An antibody aimed at this site faced a mixed surface: hydrophobic and aromatic side chains to cover, scattered among carboxylates that are costly to pull out of water. The target was a HicB-like antitoxin domain-containing protein from Methanosphaerula palustris. All structures and outcomes here came from prediction, not measurement, and real binding may differ.

Target sequence: MRYLNYRILLRKEPESGYTTVTVPMLPGCVTYGETIDDAITMAREAIELSIEDLQEKGEDIPTEEGLLEYILTIEAHA

Starting antibody Fv: VH: EVQLVESGGGLVQPGGSLRLSCAASGFTLSKNSIHWVRQAPGKGLEWVAVIFSSGSNTAYADSVKGRFTISADTSKNTAYLQMNSLRAEDTAVYYCARNHRAFPGAAAYWGQGTLVTVSS VL: DIQMTQSPSSLSASVGDRVTITCRASQDVRQFLAWYQQKPGKAPKLLIYSGQNLLSGVPSRFSGSGSGTDFTLTISSLQPEDFATYYCQQVFIPPYTFGQGTKVEIK

Folding the sequences together gives this model.
Amino acid sequence: MRYLNYRILLRKEPESGYTTVTVPMLPGCVTYGETIDDAITMAREAIELSIEDLQEKGEDIPTEEGLLEYILTIEAHA
Amino acid sequence: EVQLVESGGGLVQPGGSLRLSCAASGFTLSKNSIHWVRQAPGKGLEWVAVIFSSGSNTAYADSVKGRFTISADTSKNTAYLQMNSLRAEDTAVYYCARNHRAFPGAAAYWGQGTLVTVSS
Amino acid sequence: DIQMTQSPSSLSASVGDRVTITCRASQDVRQFLAWYQQKPGKAPKLLIYSGQNLLSGVPSRFSGSGSGTDFTLTISSLQPEDFATYYCQQVFIPPYTFGQGTKVEIK
Repeated sequence: MRYLNYRILLRKEPESGYTTVTVPMLPGCVTYGETIDDAITMAREAIELSIEDLQEKGEDIPTEEGLLEYILTIEAHA
Repeated sequence: EVQLVESGGGLVQPGGSLRLSCAASGFTLSKNSIHWVRQAPGKGLEWVAVIFSSGSNTAYADSVKGRFTISADTSKNTAYLQMNSLRAEDTAVYYCARNHRAFPGAAAYWGQGTLVTVSS
Repeated sequence: DIQMTQSPSSLSASVGDRVTITCRASQDVRQFLAWYQQKPGKAPKLLIYSGQNLLSGVPSRFSGSGSGTDFTLTISSLQPEDFATYYCQQVFIPPYTFGQGTKVEIK
């Protein structure tokens, strides 16, 4: 079994209460779930479909090798 | 093979009640959302209700809130739409539908529909 | 509730024409819009989910674009089997409202 890792960004939507998901390395790969756990399940399905589509077309599969993550704190000027 | 079969449609008088069934096969309700969508004769599509995979999270169109209840019986792999206080404007073909594999809001699998006629 | 308005309500076109249908939401729905095709007497068929993602088995002449409030379904070269009614649906915030539909007819 070969494993690929993808970061996902989750956002809880205030109006619906759902959790939306984006996948930075796969920009067209977006979904949501009613809970965080459901959103993760939906994201797995969406990522797998994106990879299947790339393989079918013979395109390179993006990976996160070498990607670094950092959070910057800035002062907002008023 | 994913299949959805609606049943329970028919003729009913205004103010009456009817329960529609959506028998599912080829997937489990516990991991999918089920939608009801209706279409009045010669008209467009109108979304009616959804039940999400947990079975406790539901939503309804404003036109049916308080009158219709969506539910699911996971032991029978069947969803239901209980329709109370029916009105003539509820006359339509009612479709049940299941979500797309990767997206709970988009209906990828549809039944053939069941006709509900509300008439004196 | 989010209202979805399609334009045009109907159109006539010839085989081989490029057809464009627009859908406007009354508020931001991000990328969460679906497109359906429906032929008379049949259940709707999902074409596009999340604004631009083509369902497996749907011909590549169909494409979706847009985000936020303005969305477009394009058929690059209309085929005989594409004469149908097309619906958009916002799938972001319940109730998941449909547009009123666009009927594509033979010229």

Numbering runs sequentially along each chain. Antibody residues are labelled heavy-chain or light-chain; unlabelled residues belong to the target. Each step was compared with the parent sequence, the best design up to that point.

## Step 1: Heavy-chain 101

Heavy-chain arginine 101 to phenylalanine replaced a CDR-H3 residue that touched Leu49 and formed salt bridges with Glu45, Glu48 and Glu52. Predicted affinity fell sharply. No reliable complex emerged, probably because an aromatic ring cannot compensate those carboxylates.

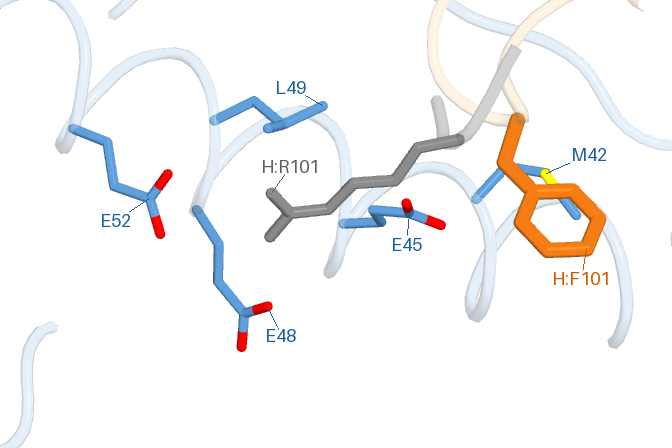
Heavy-chain arginine 101 to phenylalanine near Glu45, Glu48 and Glu52, with the old side chain gray, the new orange and target residues blue. Each close-up shows one of several predicted models, with close polar atoms joined by dashes; a bond that most other predictions lack is treated as absent in the text.

## Step 2: Heavy-chain 103, light-chain 92

Heavy-chain phenylalanine 103 to lysine was paired with light-chain phenylalanine 92 to leucine. The former ring lay against Thr31 and Tyr32, the latter against Glu13. The variant ranked far lower, and its placement was uncertain. Lost aromatic packing may have mattered, but neither substitution could be singled out.

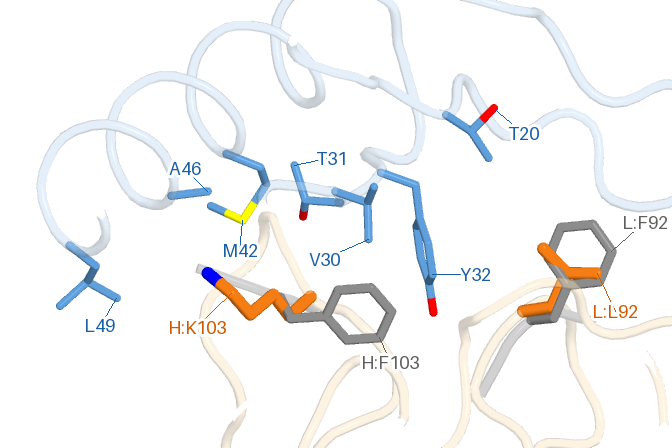
Heavy-chain Lys103 and light-chain Leu92, overlaid on the parent pose near Thr31 and Tyr32.

## Step 3: Light-chain 30

Light-chain arginine 30 to lysine altered a CDR-L1 residue that paired with Glu13, close to the like-charged Arg11. Computed binding hardly moved, and the parent sequence stayed. Lysine only grazed Glu13, while heavy-chain Ser54 lost its hydrogen bond to Glu34 and light-chain Ile93 left Glu15. These contacts apparently contributed little.

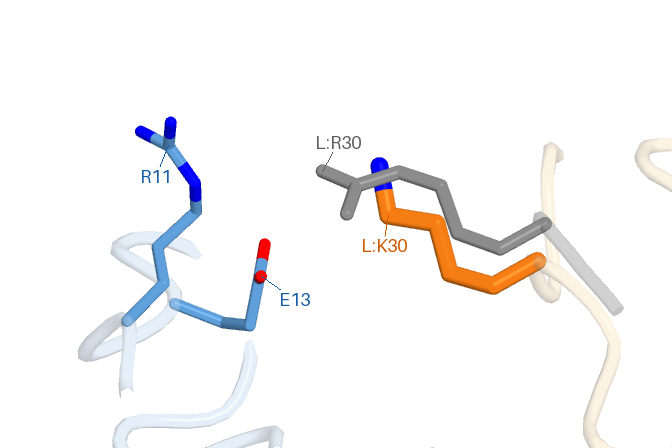
Light-chain arginine 30 to lysine beside Arg11 and Glu13.

## Step 4: Heavy-chain 102

Heavy-chain alanine 102 to aspartate changed a residue nestled against Glu45 and Ala46, its backbone hydrogen-bonded to Thr31. This was predicted to impair binding severely. The complex was not confidently modelled; a carboxylate in a tight spot beside Glu45 likely suffered both crowding and repulsion.

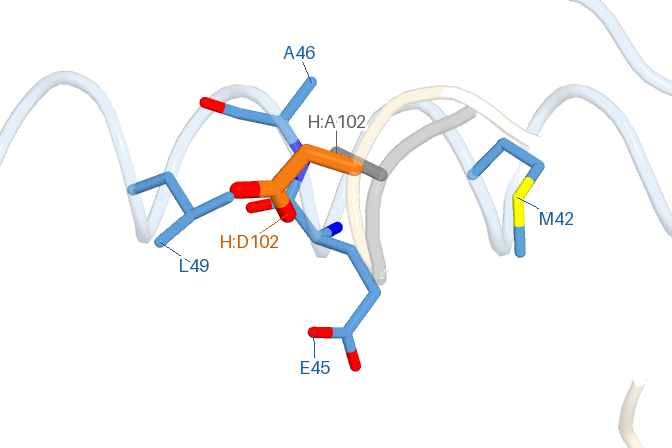
Heavy-chain alanine 102 to aspartate, overlaid on the parent pose near Glu45 and Ala46.

## Step 5: Heavy-chain 105

Heavy-chain glycine 105 to tyrosine added a ring where the backbone hydrogen-bonded to Tyr32. Computed binding went down, and the docking became unreliable. Such a close backbone approach may leave little room for bulk.

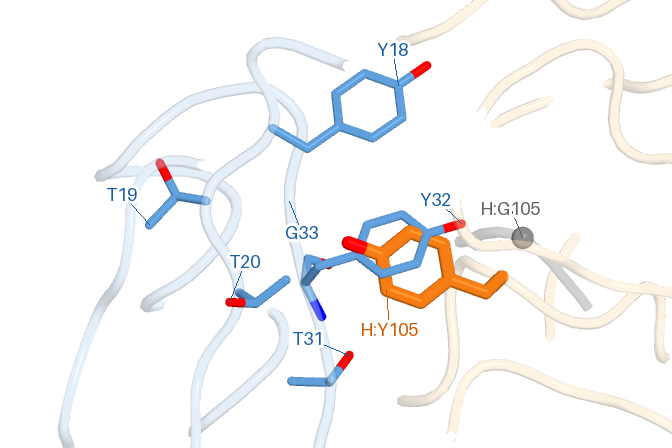
Heavy-chain glycine 105 to tyrosine, overlaid on the parent pose near Tyr18 and Tyr32.

## Step 6: Heavy-chain 101

Heavy-chain arginine 101 to glutamate reversed the charge facing Glu45, Glu48 and Glu52. Predicted affinity fell steeply, with no dependable binding mode. Attraction had presumably become repulsion.

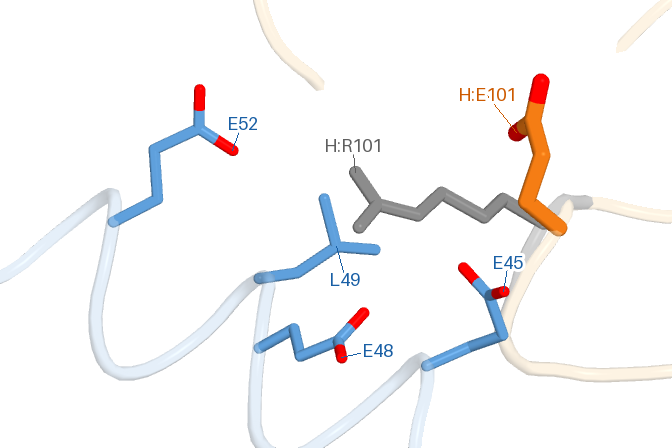
Heavy-chain arginine 101 to glutamate near Glu45, Glu48 and Glu52.

## Step 7: Heavy-chain 53

Heavy-chain serine 53 to alanine removed a CDR-H2 hydroxyl from a residue that only brushed Glu34 and Asp38. The design ranked about level and was not adopted. Alanine still skimmed Glu34, suggesting the hydroxyl had done little.

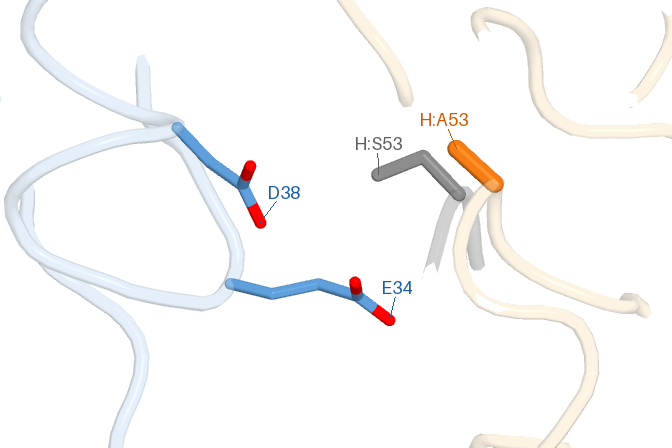
Heavy-chain serine 53 to alanine near Glu34 and Asp38.

## Step 8: Light-chain 32

Light-chain phenylalanine 32 to proline replaced a ring spread across Thr20, Val30, Thr31 and Tyr32 on the target's strands. The variant ranked lower and lacked a well-defined pose. Proline probably could not cover that patch, and may have distorted CDR-L1.

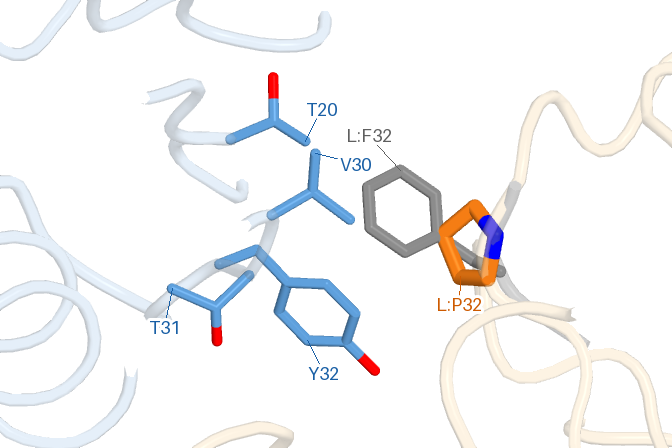
Light-chain phenylalanine 32 to proline, overlaid on the parent pose near Val30 and Tyr32.

## Step 9: Heavy-chain 100

Heavy-chain histidine 100 to arginine lengthened a CDR-H3 residue that just reached Leu49. Predicted affinity rose, making this the parent sequence. The arginine rested on Leu49 and took over the Glu45 salt bridge from heavy-chain Arg101. Heavy-chain Phe103 gained Ala46 and Leu49, and heavy-chain Pro104 gained Thr31, although heavy-chain Phe52 left Glu34. A long hydrocarbon stem with a charged tip seemed well matched to a leucine beside a glutamate.

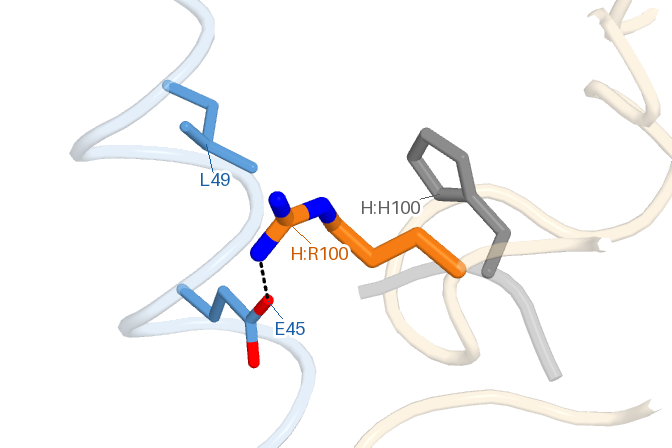
Heavy-chain histidine 100 to arginine beside Glu45 and Leu49.

## Step 10: Heavy-chain 100, light-chain 50

Heavy-chain arginine 100 to serine shortened the partner of Glu45 and Leu49, while light-chain serine 50 to phenylalanine enlarged a residue lightly touching Gly28 and Val30. Computed binding went far down, and no trustworthy complex remained. The missing salt bridge, crowding by the ring, or both could have been responsible.

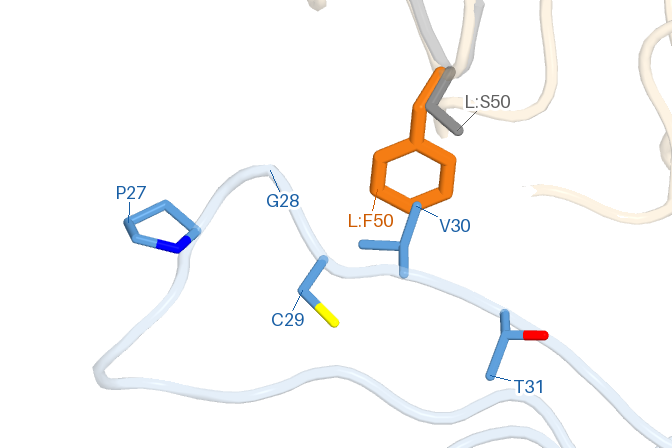
Light-chain serine 50 to phenylalanine, overlaid on the parent pose near Gly28 and Val30.

## Step 11: Heavy-chain 101, light-chain 30

Heavy-chain arginine 101 to lysine accompanied light-chain arginine 30 to tyrosine. The first arginine now paired with Asp38 and lay on Met42; the second still paired with Glu13. Together they were predicted to impair binding greatly, leaving the pose uncertain. Lysine may lack arginine's reach and hydrogen-bonding geometry, but the tyrosine could also have caused the loss.

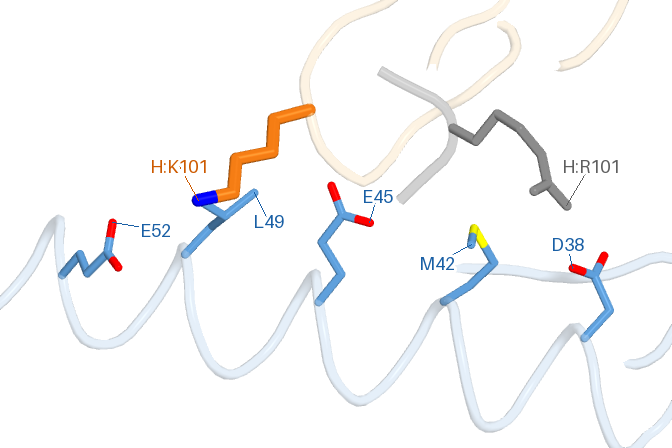
Heavy-chain arginine 101 to lysine, overlaid on the parent pose near Asp38 and Met42.

## Step 12: Heavy-chain 103, light-chain 94

Heavy-chain phenylalanine 103 to arginine came with light-chain proline 94 to histidine. The phenylalanine now sat on Ala46 and Leu49, and the proline had no lasting target contact. This variant ranked higher and became the parent sequence. The arginine kept the Leu49 packing, hydrogen-bonded to its backbone and formed a salt bridge with Asp53. The histidine only brushed Tyr18, and heavy-chain Ala102 gained Met42. The contacts pointed toward the arginine, though neither substitution was tested alone.

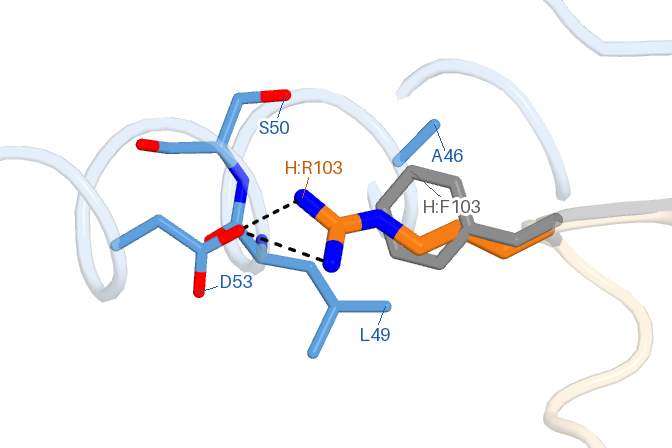
Heavy-chain phenylalanine 103 to arginine near Leu49 and Asp53.

## Step 13: Light-chain 49 and 94

Light-chain tyrosine 49 to asparagine changed a framework residue hydrogen-bonded to Asp53, and light-chain histidine 94 to phenylalanine changed one grazing Tyr18. Predicted affinity fell heavily. Asparagine held no stable target contact, while phenylalanine still grazed Tyr18. The lost reach to Asp53 was the likelier cause, though unproven.

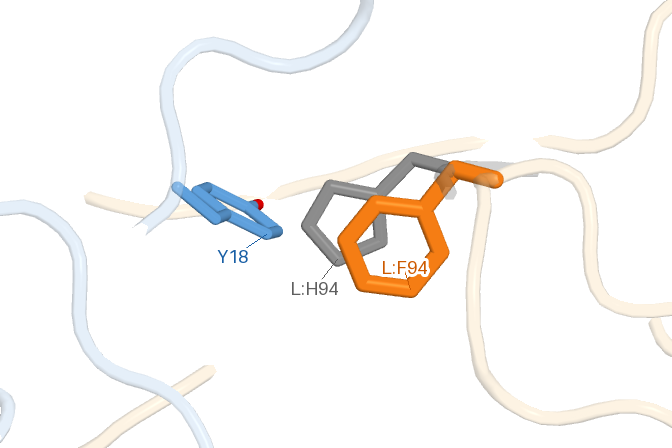
Light-chain histidine 94 to phenylalanine beside Tyr18.

## Step 14: Heavy-chain 101

Heavy-chain arginine 101 to histidine again altered the partner of Asp38 and Met42. The design ranked much lower, without a settled pose. Being shorter and mostly neutral, histidine probably could not maintain the salt bridge.

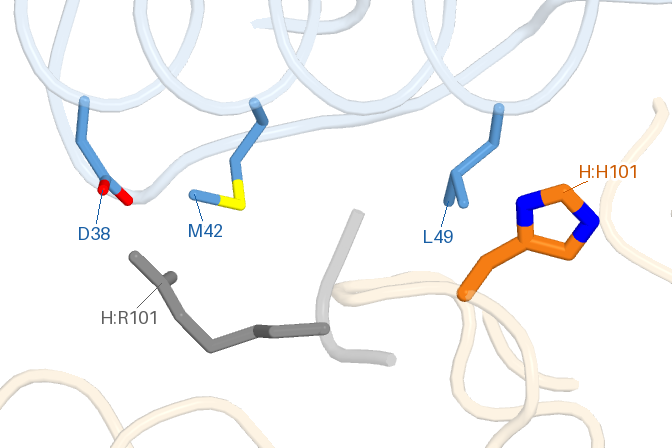
Heavy-chain arginine 101 to histidine, overlaid on the parent pose near Asp38 and Met42.

## Step 15: Heavy-chain 103 and 104

Heavy-chain arginine 103 to leucine was combined with heavy-chain proline 104 to glycine. The arginine engaged Leu49 and Asp53; the proline lay against Thr31 and Tyr32. Computed binding went down sharply. Leucine kept only the Leu49 packing, and glycine merely skimmed Val30. The backbone hydrogen bond to Thr31 passed from heavy-chain Ala102 to heavy-chain Arg101, and heavy-chain Asn57 lost its bond to Glu34. Lost charge and a looser loop may both have contributed.

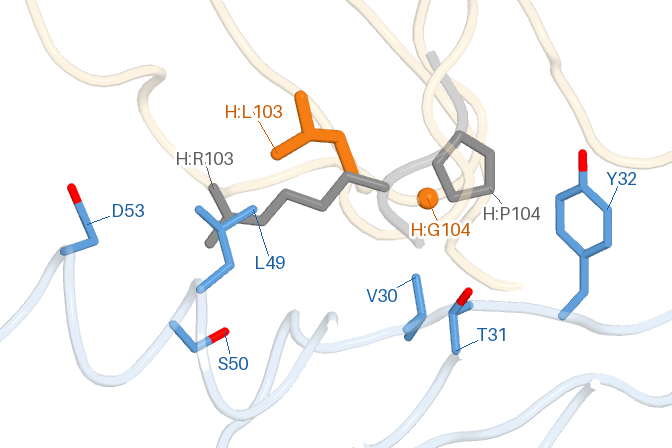
Heavy-chain arginine 103 to leucine and proline 104 to glycine near Tyr32, Leu49 and Asp53.

## Step 16: Heavy-chain 101, light-chain 32

Heavy-chain arginine 101 to leucine changed the residue on Asp38 and Met42, and light-chain phenylalanine 32 to methionine the one covering Thr20, Val30, Thr31 and Tyr32. The pair ranked far lower. Leucine made only glancing contact with Thr31 and Met42, and methionine retained just Val30 and Tyr32. Light-chain Val91 and Phe92 lost Tyr32, though light-chain Ser50 gained Gly28. Either the missing salt bridge or the reduced packing could explain the drop.

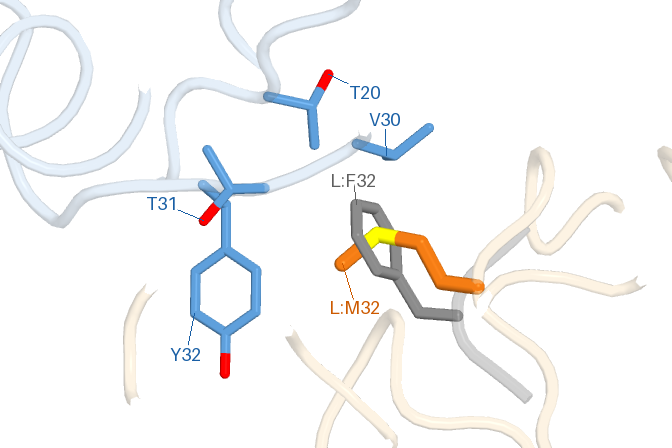
Light-chain phenylalanine 32 to methionine near Thr20, Val30 and Tyr32.

## Step 17: Heavy-chain 31, light-chain 31

Heavy-chain lysine 31 to asparagine joined light-chain glutamine 31 to leucine, replacing residues that rested on Glu45 and Val30, respectively. These were predicted to improve binding, and both were kept. Asparagine only brushed Met42 and Glu45, while leucine stayed on Val30. Light-chain Ile93 regained Glu15, and light-chain Phe92 left Thr20 and Tyr32. Leucine may suit a nonpolar valine better than an amide does, but the contacts did not clearly explain the gain or apportion it.

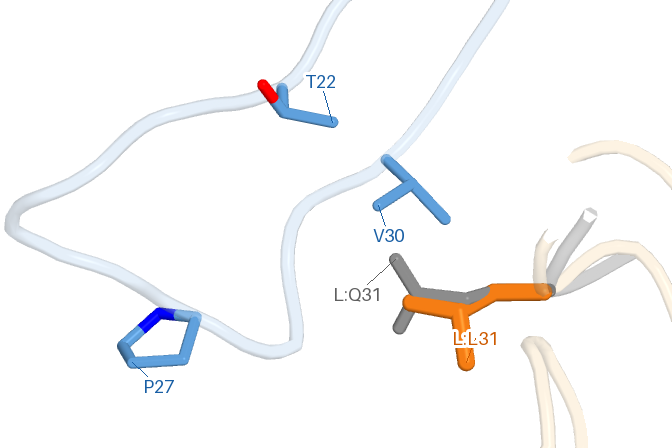
Light-chain glutamine 31 to leucine near Thr22, Pro27 and Val30.

## The resulting design

The best design came from step 17 and ranked far higher than the start, with a confidently predicted interface. It carried heavy-chain Asn31, Arg100 and Arg103, and light-chain Leu31 and His94.

Final sequence: VH: EVQLVESGGGLVQPGGSLRLSCAASGFTLSNNSIHWVRQAPGKGLEWVAVIFSSGSNTAYADSVKGRFTISADTSKNTAYLQMNSLRAEDTAVYYCARNRRARPGAAAYWGQGTLVTVSS VL: DIQMTQSPSSLSASVGDRVTITCRASQDVRLFLAWYQQKPGKAPKLLIYSGQNLLSGVPSRFSGSGSGTDFTLTISSLQPEDFATYYCQQVFIHPYTFGQGTKVEIK

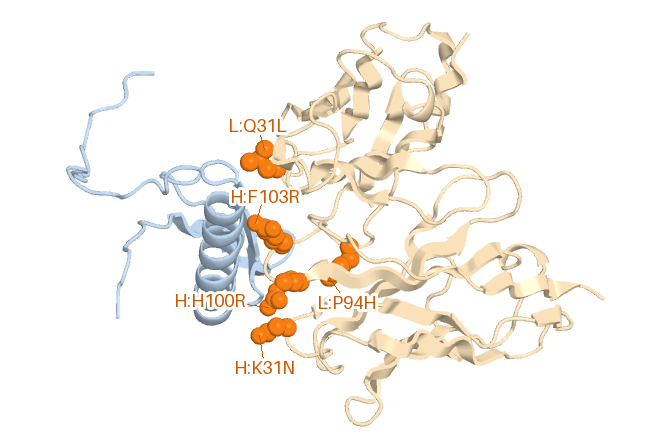
The final complex, with the target pale blue, the antibody pale orange and substituted side chains as orange spheres.

## What the target wanted

Along the acidic helix, the predictions favored arginine at heavy-chain 100, 101 and 103, pairing with Glu45, Asp38 and Asp53 while packing on Leu49 or Met42. Between them they favored small, uncharged heavy-chain Ala102, its backbone bonded to Thr31.

On the strands, they favored nonpolar cover from light-chain Phe32 and, less certainly, light-chain Leu31 and heavy-chain Pro104. Light-chain Val91 and Tyr96 supplied hydrogen bonds to Tyr32. Toward the edge, heavy-chain 53 tolerated alanine and light-chain 30 tolerated lysine.

The predictions disfavored acidic residues at heavy-chain 101 or 102, bulk at heavy-chain 105 and proline at light-chain 32. Shortening light-chain Tyr49 also looked risky, and every variant lacking heavy-chain Arg101 ranked far lower.